Q: The target is the HTH LytTR-type domain of RcoM, a CO-responsive transcriptional regulator from Rhodospirillum rubrum.

Target sequence: VPLGLGETTEFVDTAGVIYLEADGHYSRVHTAFGHSFCPLALAELERRLDPDQFLRVHRSYIVALAHVRAFRKRESGGLLVMDTGAGDLVPIGRAQVTRLRGLLAI

Starting nanobody, numbered sequentially along the chain: QVQLVESGGGLVQAGGSLRLSCAASGSDSRIVYMGWYRQAPGKQRELVAAILSGGNTGYADSVKGRFTISRGNAKNTVYLQMNSLSVEDTAVYYCAAIDPSSWWDDDDDDDNYYWGQGTQVTVSS

The two are predicted to dock like this:
């Protein structure tokens, strides 16, 4: 589903988005092919993106739930392994490990 | 400030059913995480069921297949349908919500939870 964001261009077929990362006042959109610039901050993206598909899991990250490949536990918190070629890692806190472990389909 | 109002507890015979309700007020934002916890005498409070704003649900192993958490049509309302109740389900049941402005925050003490007053569920044999 295309998501109309930004001031000058229609963008973002969200089907290919694996995760979004904060980049100052803007965001970096990660796909299987690399990353792209988004002129919106994560807070704005969180309000606009479909909550059935996307979840903010960290102050600096929103993930596409369908593209979370795996979970790895750490001494404090955990890591989500994303469905990028390199298996990009998204940090989550200890409370989030407890809350999300049963809620995600992994 | 988020305020939670619970209802639906009571006394029920083993094998019976109850439905708990919780409505959250005082938040302009959608509450991402809401859930039900319970505490039996002498035991620690434990998670029973949770639901995300997008509809994902999770359950404690002890209640899977018997309890169902759902969201209601009204904003920030959740239900817990409890079937096939046994005496081991006797507890005070608490509705919980996490402050939507800090849902993703790693600082995970009780400061970011809101709790209802609790509703007693008692299952007689």

A: All structures and binding effects described here are predicted by computation, not measured in a laboratory.

Q: What does G54K/I98Q/W104Q/D108E do to the starting nanobody?

A: Predicted binding is greatly reduced, and no reliable pose emerges. Originally, the binder's W104 in CDR3 lies against target R56, H58 and R59, and its I98 against target R99. Glutamine offers less nonpolar surface at both sites, which may explain the loss, though the four changes cannot be separated.

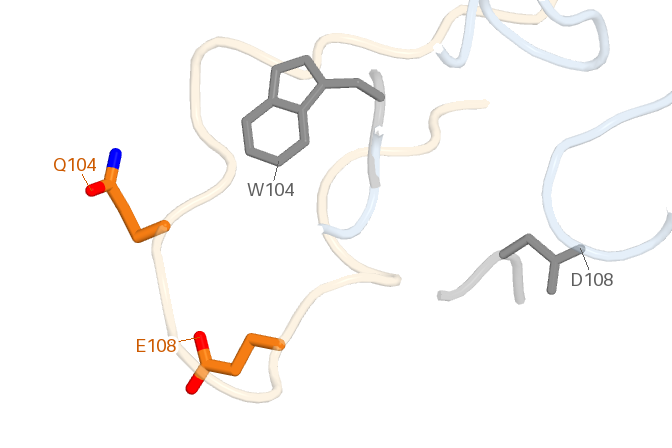
W104Q/D108E, with the old binder laid onto the new pose; old side chains are gray, new ones orange, and target residues, wherever drawn, blue. The close-ups each come from a single predicted structure, whose polar contacts are dashed; the discussion ignores those that don't recur across predictions.

Q: How about G54A/N56M/W104E?

A: This also gives much weaker predicted binding, with no dependable placement. Binder N56 in CDR2 normally hydrogen bonds to the backbone of target L103, which a methionine side chain cannot mimic. Glutamate at 104 might seem suited to the target's arginines, but it lacks tryptophan's broad ring.

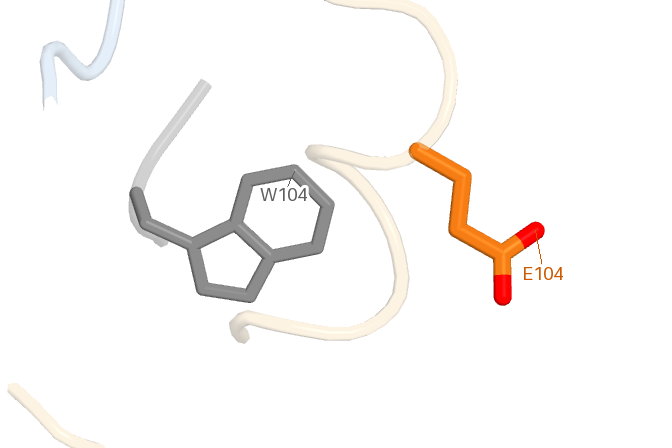
W104E, with the old binder overlaid on the new pose.

Q: And Y33R/G58S/W103F/W104S?

A: Predicted binding drops sharply, leaving the pose uncertain. Three aromatic contact residues change together, including the binder's Y33 in CDR1, which rests on target R99 and L103. An arginine there might be repelled by R99, but no single change can be blamed.

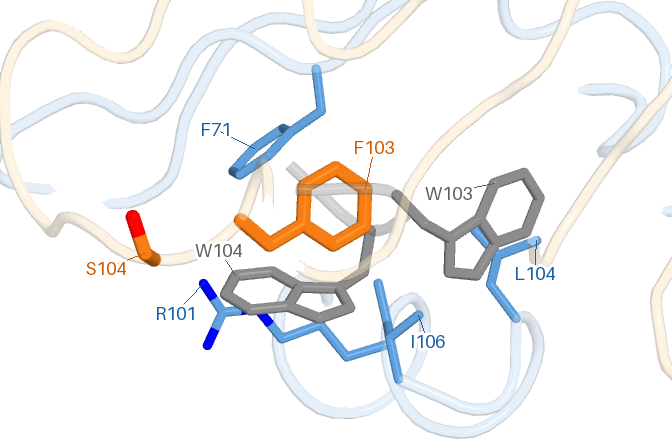
W103F/W104S in an overlay on the new pose, with target F71, R101, L104 and I106.

Q: What happens with S29F/G54S/G58S, which leaves CDR3 alone?

A: Predicted binding is far weaker, and the complex has no trustworthy arrangement. In the starting binder, S29 makes no lasting contact, G54 grazes target P51 and D52, and G58 grazes target L103. Such light contacts do not explain the loss.

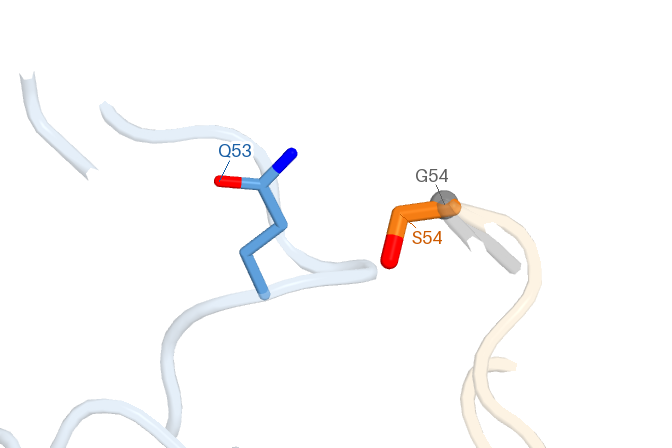
G54S in an overlay on the new pose, with target Q53.

Q: What comes of S53W/T57A/G58N/N112G?

A: Predicted binding is reduced, and the nanobody sits differently. Its S53 only brushes target P51, whereas W53 lies against target L65 and A66. The other three positions lose their faint contacts with target R99, G102 and L103. The bulky ring may favor another site without making up for the original one.

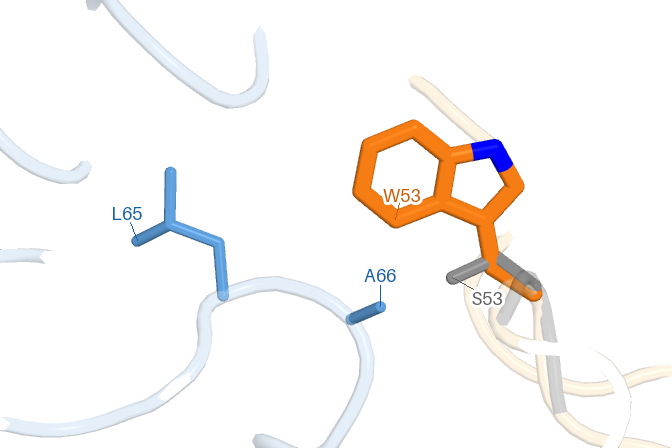
S53W in an overlay on the new pose, with target L65 and A66.

Q: What does W103T do by itself?

A: It greatly reduces predicted binding, and no clear pose remains. Binder W103 nestles among target L55, Q96, R99 and L100, hydrogen bonds to the backbone of target R56, and uses its own backbone to bond with Q96 and R99. Threonine is probably too small to cover this leucine-lined patch. As a lone change, it shows that position 103 matters.

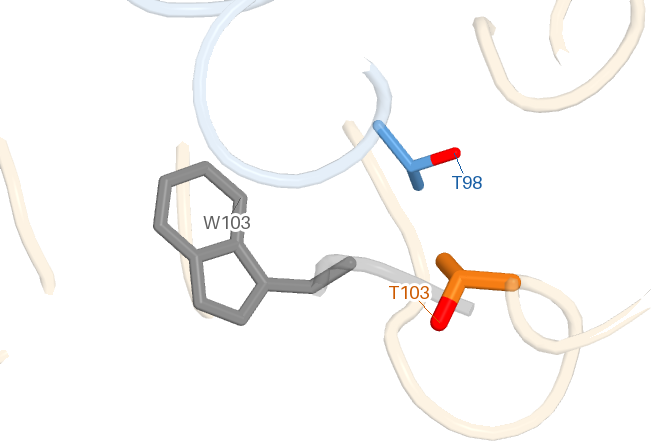
W103T in an overlay on the new pose, with target T98.

Q: And tyrosine there, in A50W/N56Y/W103Y/N112D?

A: The variant has much weaker predicted binding and cannot be placed reliably. Binder A50 and N56 both sit by target L103, so two large rings could crowd that spot. Tyrosine keeps position 103 aromatic, but its own effect is hidden among the other changes.

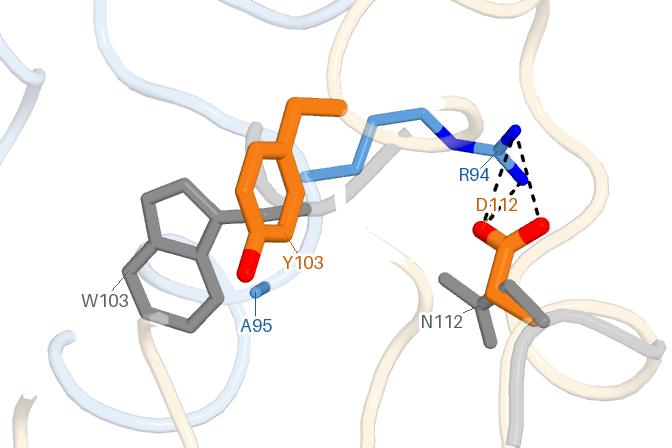
W103Y/N112D in an overlay on the new pose, with target R94 and A95.

Q: How does Y33Q/W104E/D108M/N112I fare?

A: Predicted binding is greatly reduced, without a settled pose, so the starting sequence remains the working design. The binder gives up the rings of Y33 and W104 while adding nonpolar side chains at 108 and 112, which only skim target A95 and R99. Losing the aromatic packing is a plausible cause.

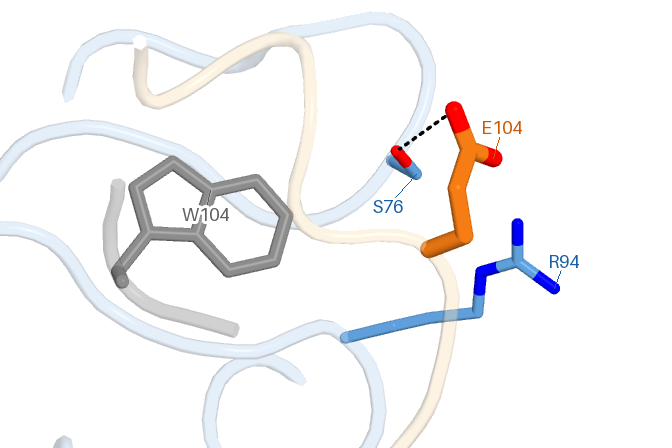
W104E in an overlay on the new pose, with target S76 and R94.

Q: What about G54S/P100R/W103F?

A: Predicted binding is greatly improved, and this becomes the working design. Binder P100 has no stable contact, but R100 lies against target E46 and hydrogen bonds to its backbone. Binder F103 keeps the packing with target L55, R99 and L100 and its own backbone bonds to Q96 and R99, so a smaller ring appears sufficient.

The binder's S54 touches the target only lightly. Elsewhere, binder V32 meets target L55, binder S53 bonds to the backbone of target P51, and binder K75 forms a salt bridge with target D52, while binder D106 leaves target G93. The credit belongs to the three changes as a group.

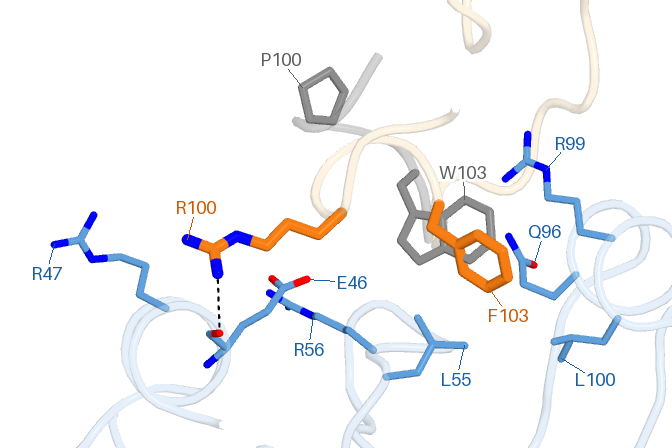
W103F/P100R with target E46, R47, L55, Q96, R99 and L100.

Q: From there, what does S54G/G58S/R100A/W104S do?

A: It makes predicted binding far weaker, with no credible pose. The binder loses the arginine that meets target E46, and also W104, which here spans target R56 through R59. The missing tryptophan is a likely contributor, as every variant replacing it so far fares similarly.

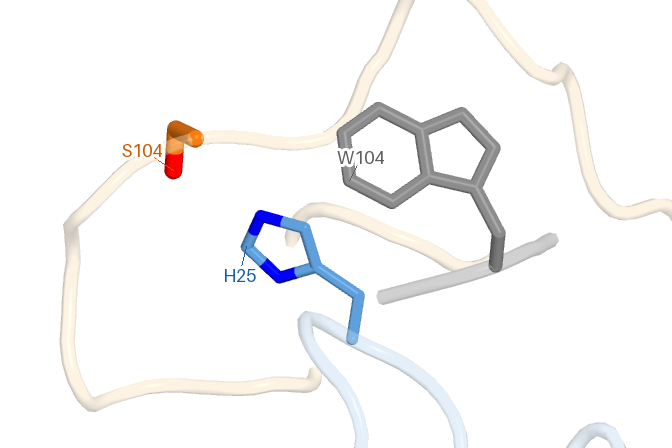
W104S in an overlay on the new pose, with target H25.

Q: And G58S/F103W/Y113D?

A: Predicted binding is slightly stronger, so all three changes enter the working design. Binder S58 rests against target G102 and L103, which glycine only grazes. Binder W103 packs against target Q96 and hydrogen bonds to it, while D113 loses tyrosine's light touch on target R99. The binder also gains contacts from D110 to target A95 and R99, but loses others, including V32 against target L55. These trades may be why the gain is small.

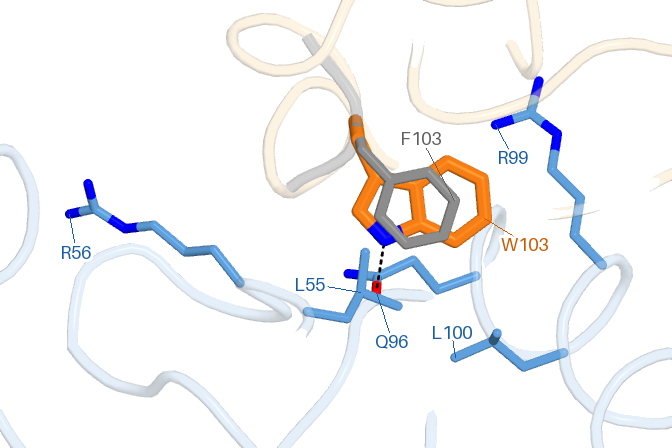
F103W with target L55, R56, Q96, R99 and L100.

Q: What is the effect of D110F alone?

A: Predicted binding is weaker. Binder F110 retains the backbone hydrogen bond to target R99 but loses aspartate's packing against target A95, and binder W103 loses its hold on target Q96. The new ring finds no packing partner, and an acidic side chain may better suit the neighborhood of positively charged R99.

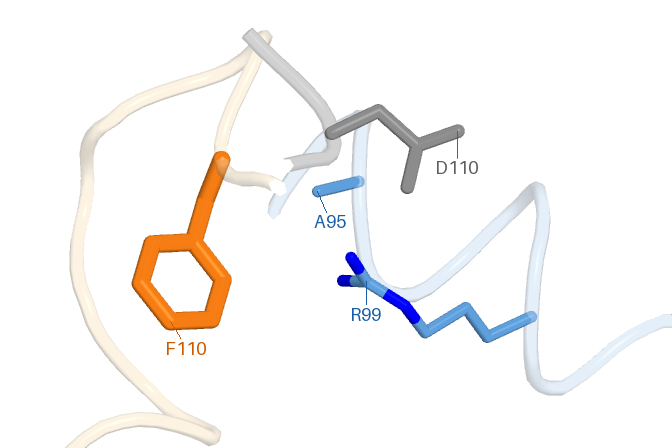
D110F with target A95 and R99.

Q: How does G55R/W103F/D110E compare?

A: Predicted binding is essentially unchanged, and the working design stays. Binder position 55 has no lasting contact as either residue. Binder F103 covers target L55, R99 and L100 as tryptophan does, while E110 merely brushes R99. New backbone bonds from the binder's S102 and D105 may offset packing lost at its Y33, N56 and R100.

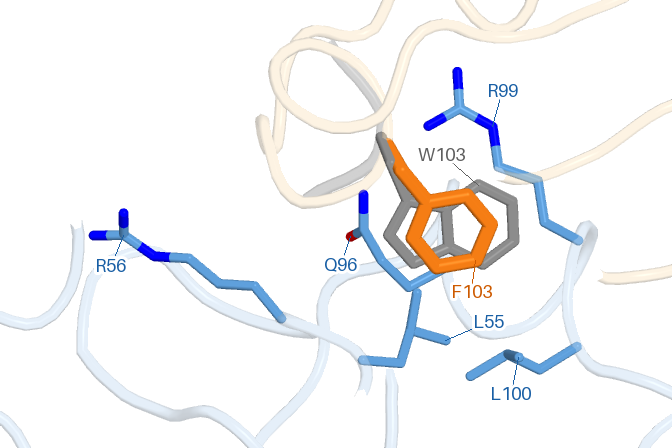
W103F with target L55, R56, Q96, R99 and L100.

Q: What if the combination is S58A/W103F/D110E?

A: Again predicted binding is about the same, so nothing is carried forward. Binder A58 meets target G102 and L103 just as serine does, suggesting that the hydroxyl is dispensable. Binder F103 holds the leucine patch, and E110 trades a backbone bond to target R99 for a hydrogen bond to target T98, with no net benefit to the variant.

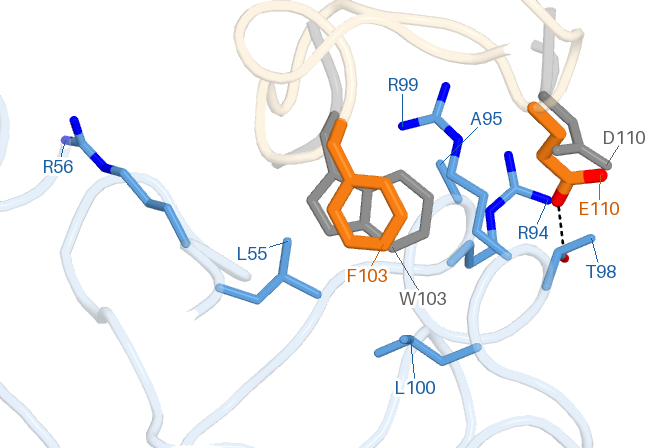
W103F/D110E with target L55, A95, T98, R99 and L100.

Q: What follows from S29F/S58G/R100P?

A: A large reduction in predicted binding. The binder's G58 only skims target G102 and L103, its P100 scarcely reaches target E46, and its position 29 still has no stable partner. The salt bridge from binder K75 to target D52 also disappears. Looser packing at 58 and 100 could be responsible, and proline may constrain CDR3, but a cost from F29 cannot be excluded.

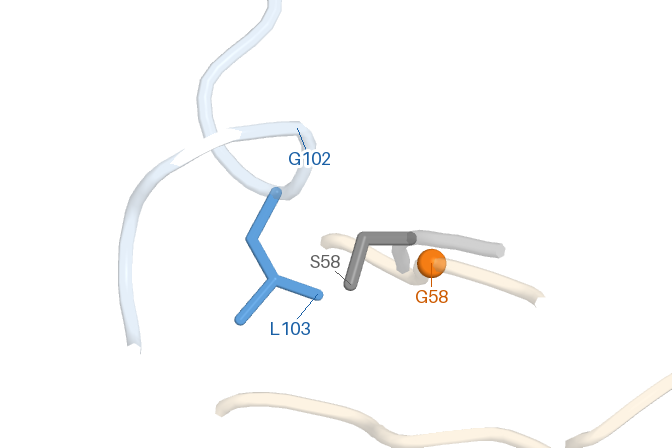
S58G with target G102 and L103.

Q: And S58A/W103F/D110E/D113Y?

A: Predicted binding is improved, making this the working design. Binder A58 and F103 preserve the packing around target L103 and L55 respectively, E110 has no steady contact, and the binder's R30, V32 and A50 gain contacts with target P51, L55 and L103.

Only D113Y separates this variant from the neutral S58A/W103F/D110E, so tyrosine earns the gain in this setting. Its light touch on target R99 hardly explains that; it might help support the CDR3 loop.

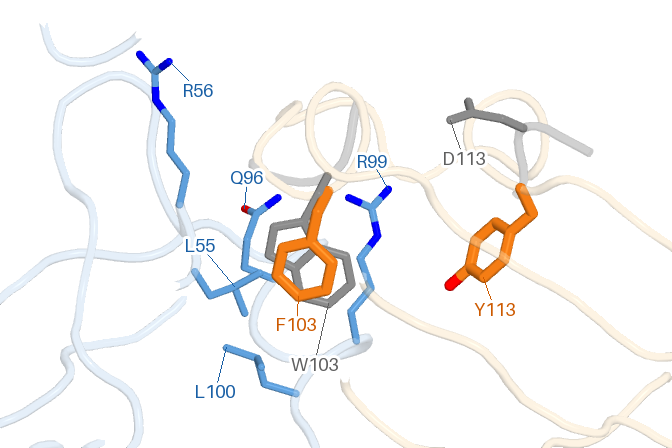
W103F/D113Y with target L55, R56, Q96, R99 and L100.

Q: What does S102G/F103W/Y113D give?

A: Weaker predicted binding. Binder position 102 loses its backbone hydrogen bond to target R99, perhaps because glycine loosens the loop, and position 113 no longer touches R99. Binder W103 still covers target L55 and L100, so the other two changes are the likelier causes, though neither is isolated here.

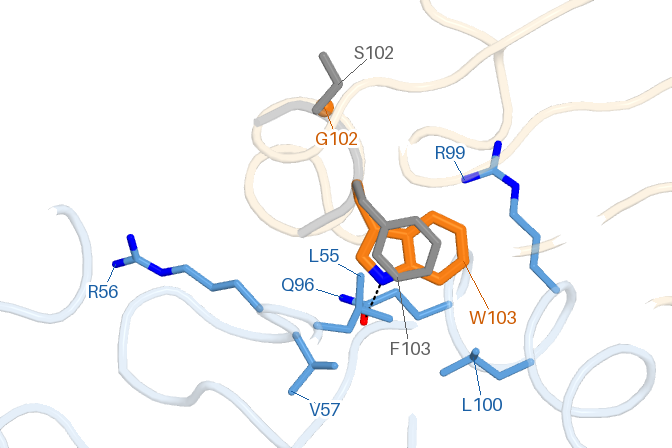
F103W/S102G with target L55, R56, V57, Q96, R99 and L100.

Q: How about Y33V/W104E/D107W?

A: Predicted binding falls steeply, and no convincing pose is found. The binder loses the ring of Y33 from target R99 and L103, and that of W104 from target R56 through R59. A tryptophan at binder position 107, previously at the fringe near target A95 and R99, apparently cannot compensate.

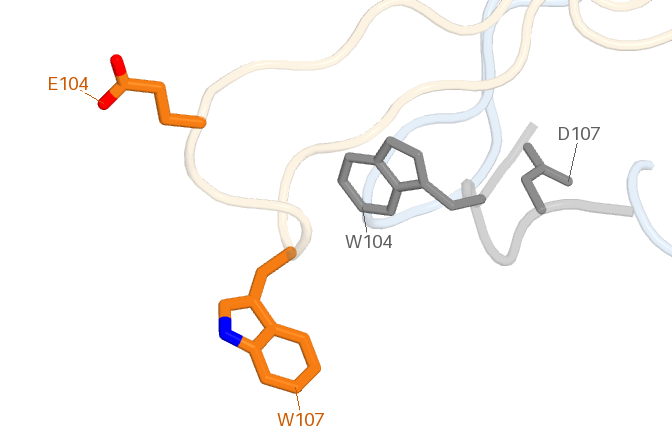
W104E/D107W, with the old binder overlaid on the new pose.

Q: What does R100A do on its own?

A: It slightly improves predicted binding and is kept. Binder A100 still rests against target E46, though arginine's hydrogen bond to that backbone and its packing with target R47 are gone. Binder R30 now bonds to the backbones of target E46 and L49, possibly using the vacated space. Arginine is therefore unnecessary at 100 here, which suggests that the earlier variant containing R100A suffers from its other changes.

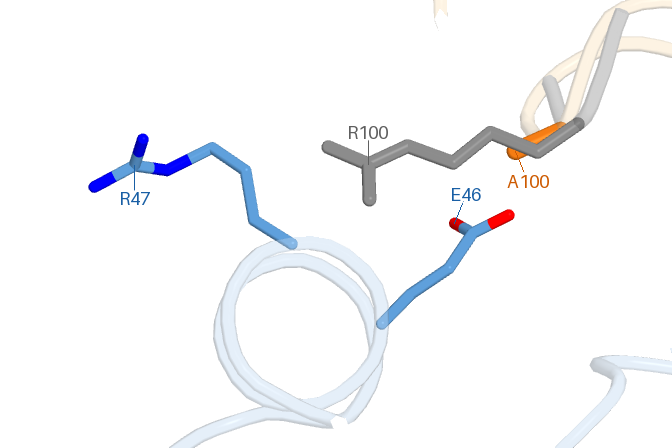
R100A with target E46 and R47.

Q: Which design is best overall?

A: It is this working design, which differs from the start by G54S/G58A/P100A/W103F/D110E. Its predicted binding is much stronger than the starting nanobody's, and its interface is modelled with confidence.

Final sequence: QVQLVESGGGLVQAGGSLRLSCAASGSDSRIVYMGWYRQAPGKQRELVAAILSSGNTAYADSVKGRFTISRGNAKNTVYLQMNSLSVEDTAVYYCAAIDASSFWDDDDDEDNYYWGQGTQVTVSS

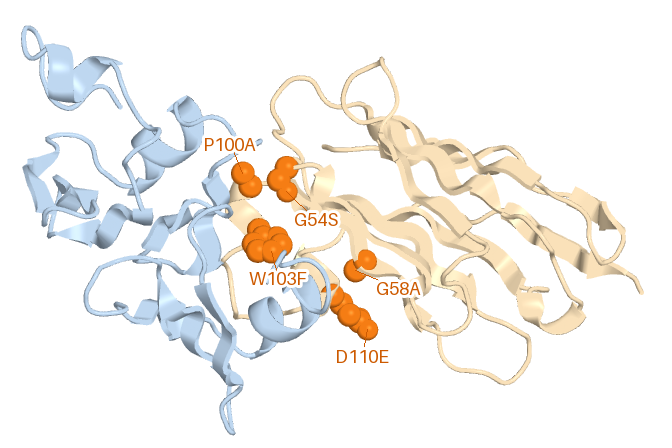
The whole final complex, with the target pale blue, the binder pale orange and side chains that differ from the start as orange spheres.

Q: What does this target want from a binder?

A: The predictions favor an aromatic pair in CDR3. Binder position 103 takes phenylalanine or tryptophan against target L55, R99 and L100, while binder W104 covers target R56 through R59. Target R99 is a hub: in the final design, the binder's I98 packs against it, the backbones of S102, F103 and D105 hydrogen bond to it, and D109 pairs with its charge.

A second patch centers on target L103, surrounded by binder Y33, A50, L52, N56 and a small side chain at 58, either alanine or serine. Toward target E46 through D52, the favored design has alanine at binder position 100, hydrogen bonds from binder R30 and S53 to the target backbone, and a salt bridge from binder framework residue R71 to target D52. Tyrosine is preferred over aspartate at binder position 113.

The predictions argue directly against threonine at binder position 103 and phenylalanine at 110, where either acidic residue is tolerated. They also discourage replacing the binder's W104 or Y33, putting glycine at 102, or returning to glycine at 58 and proline at 100, although that evidence comes only from combined changes.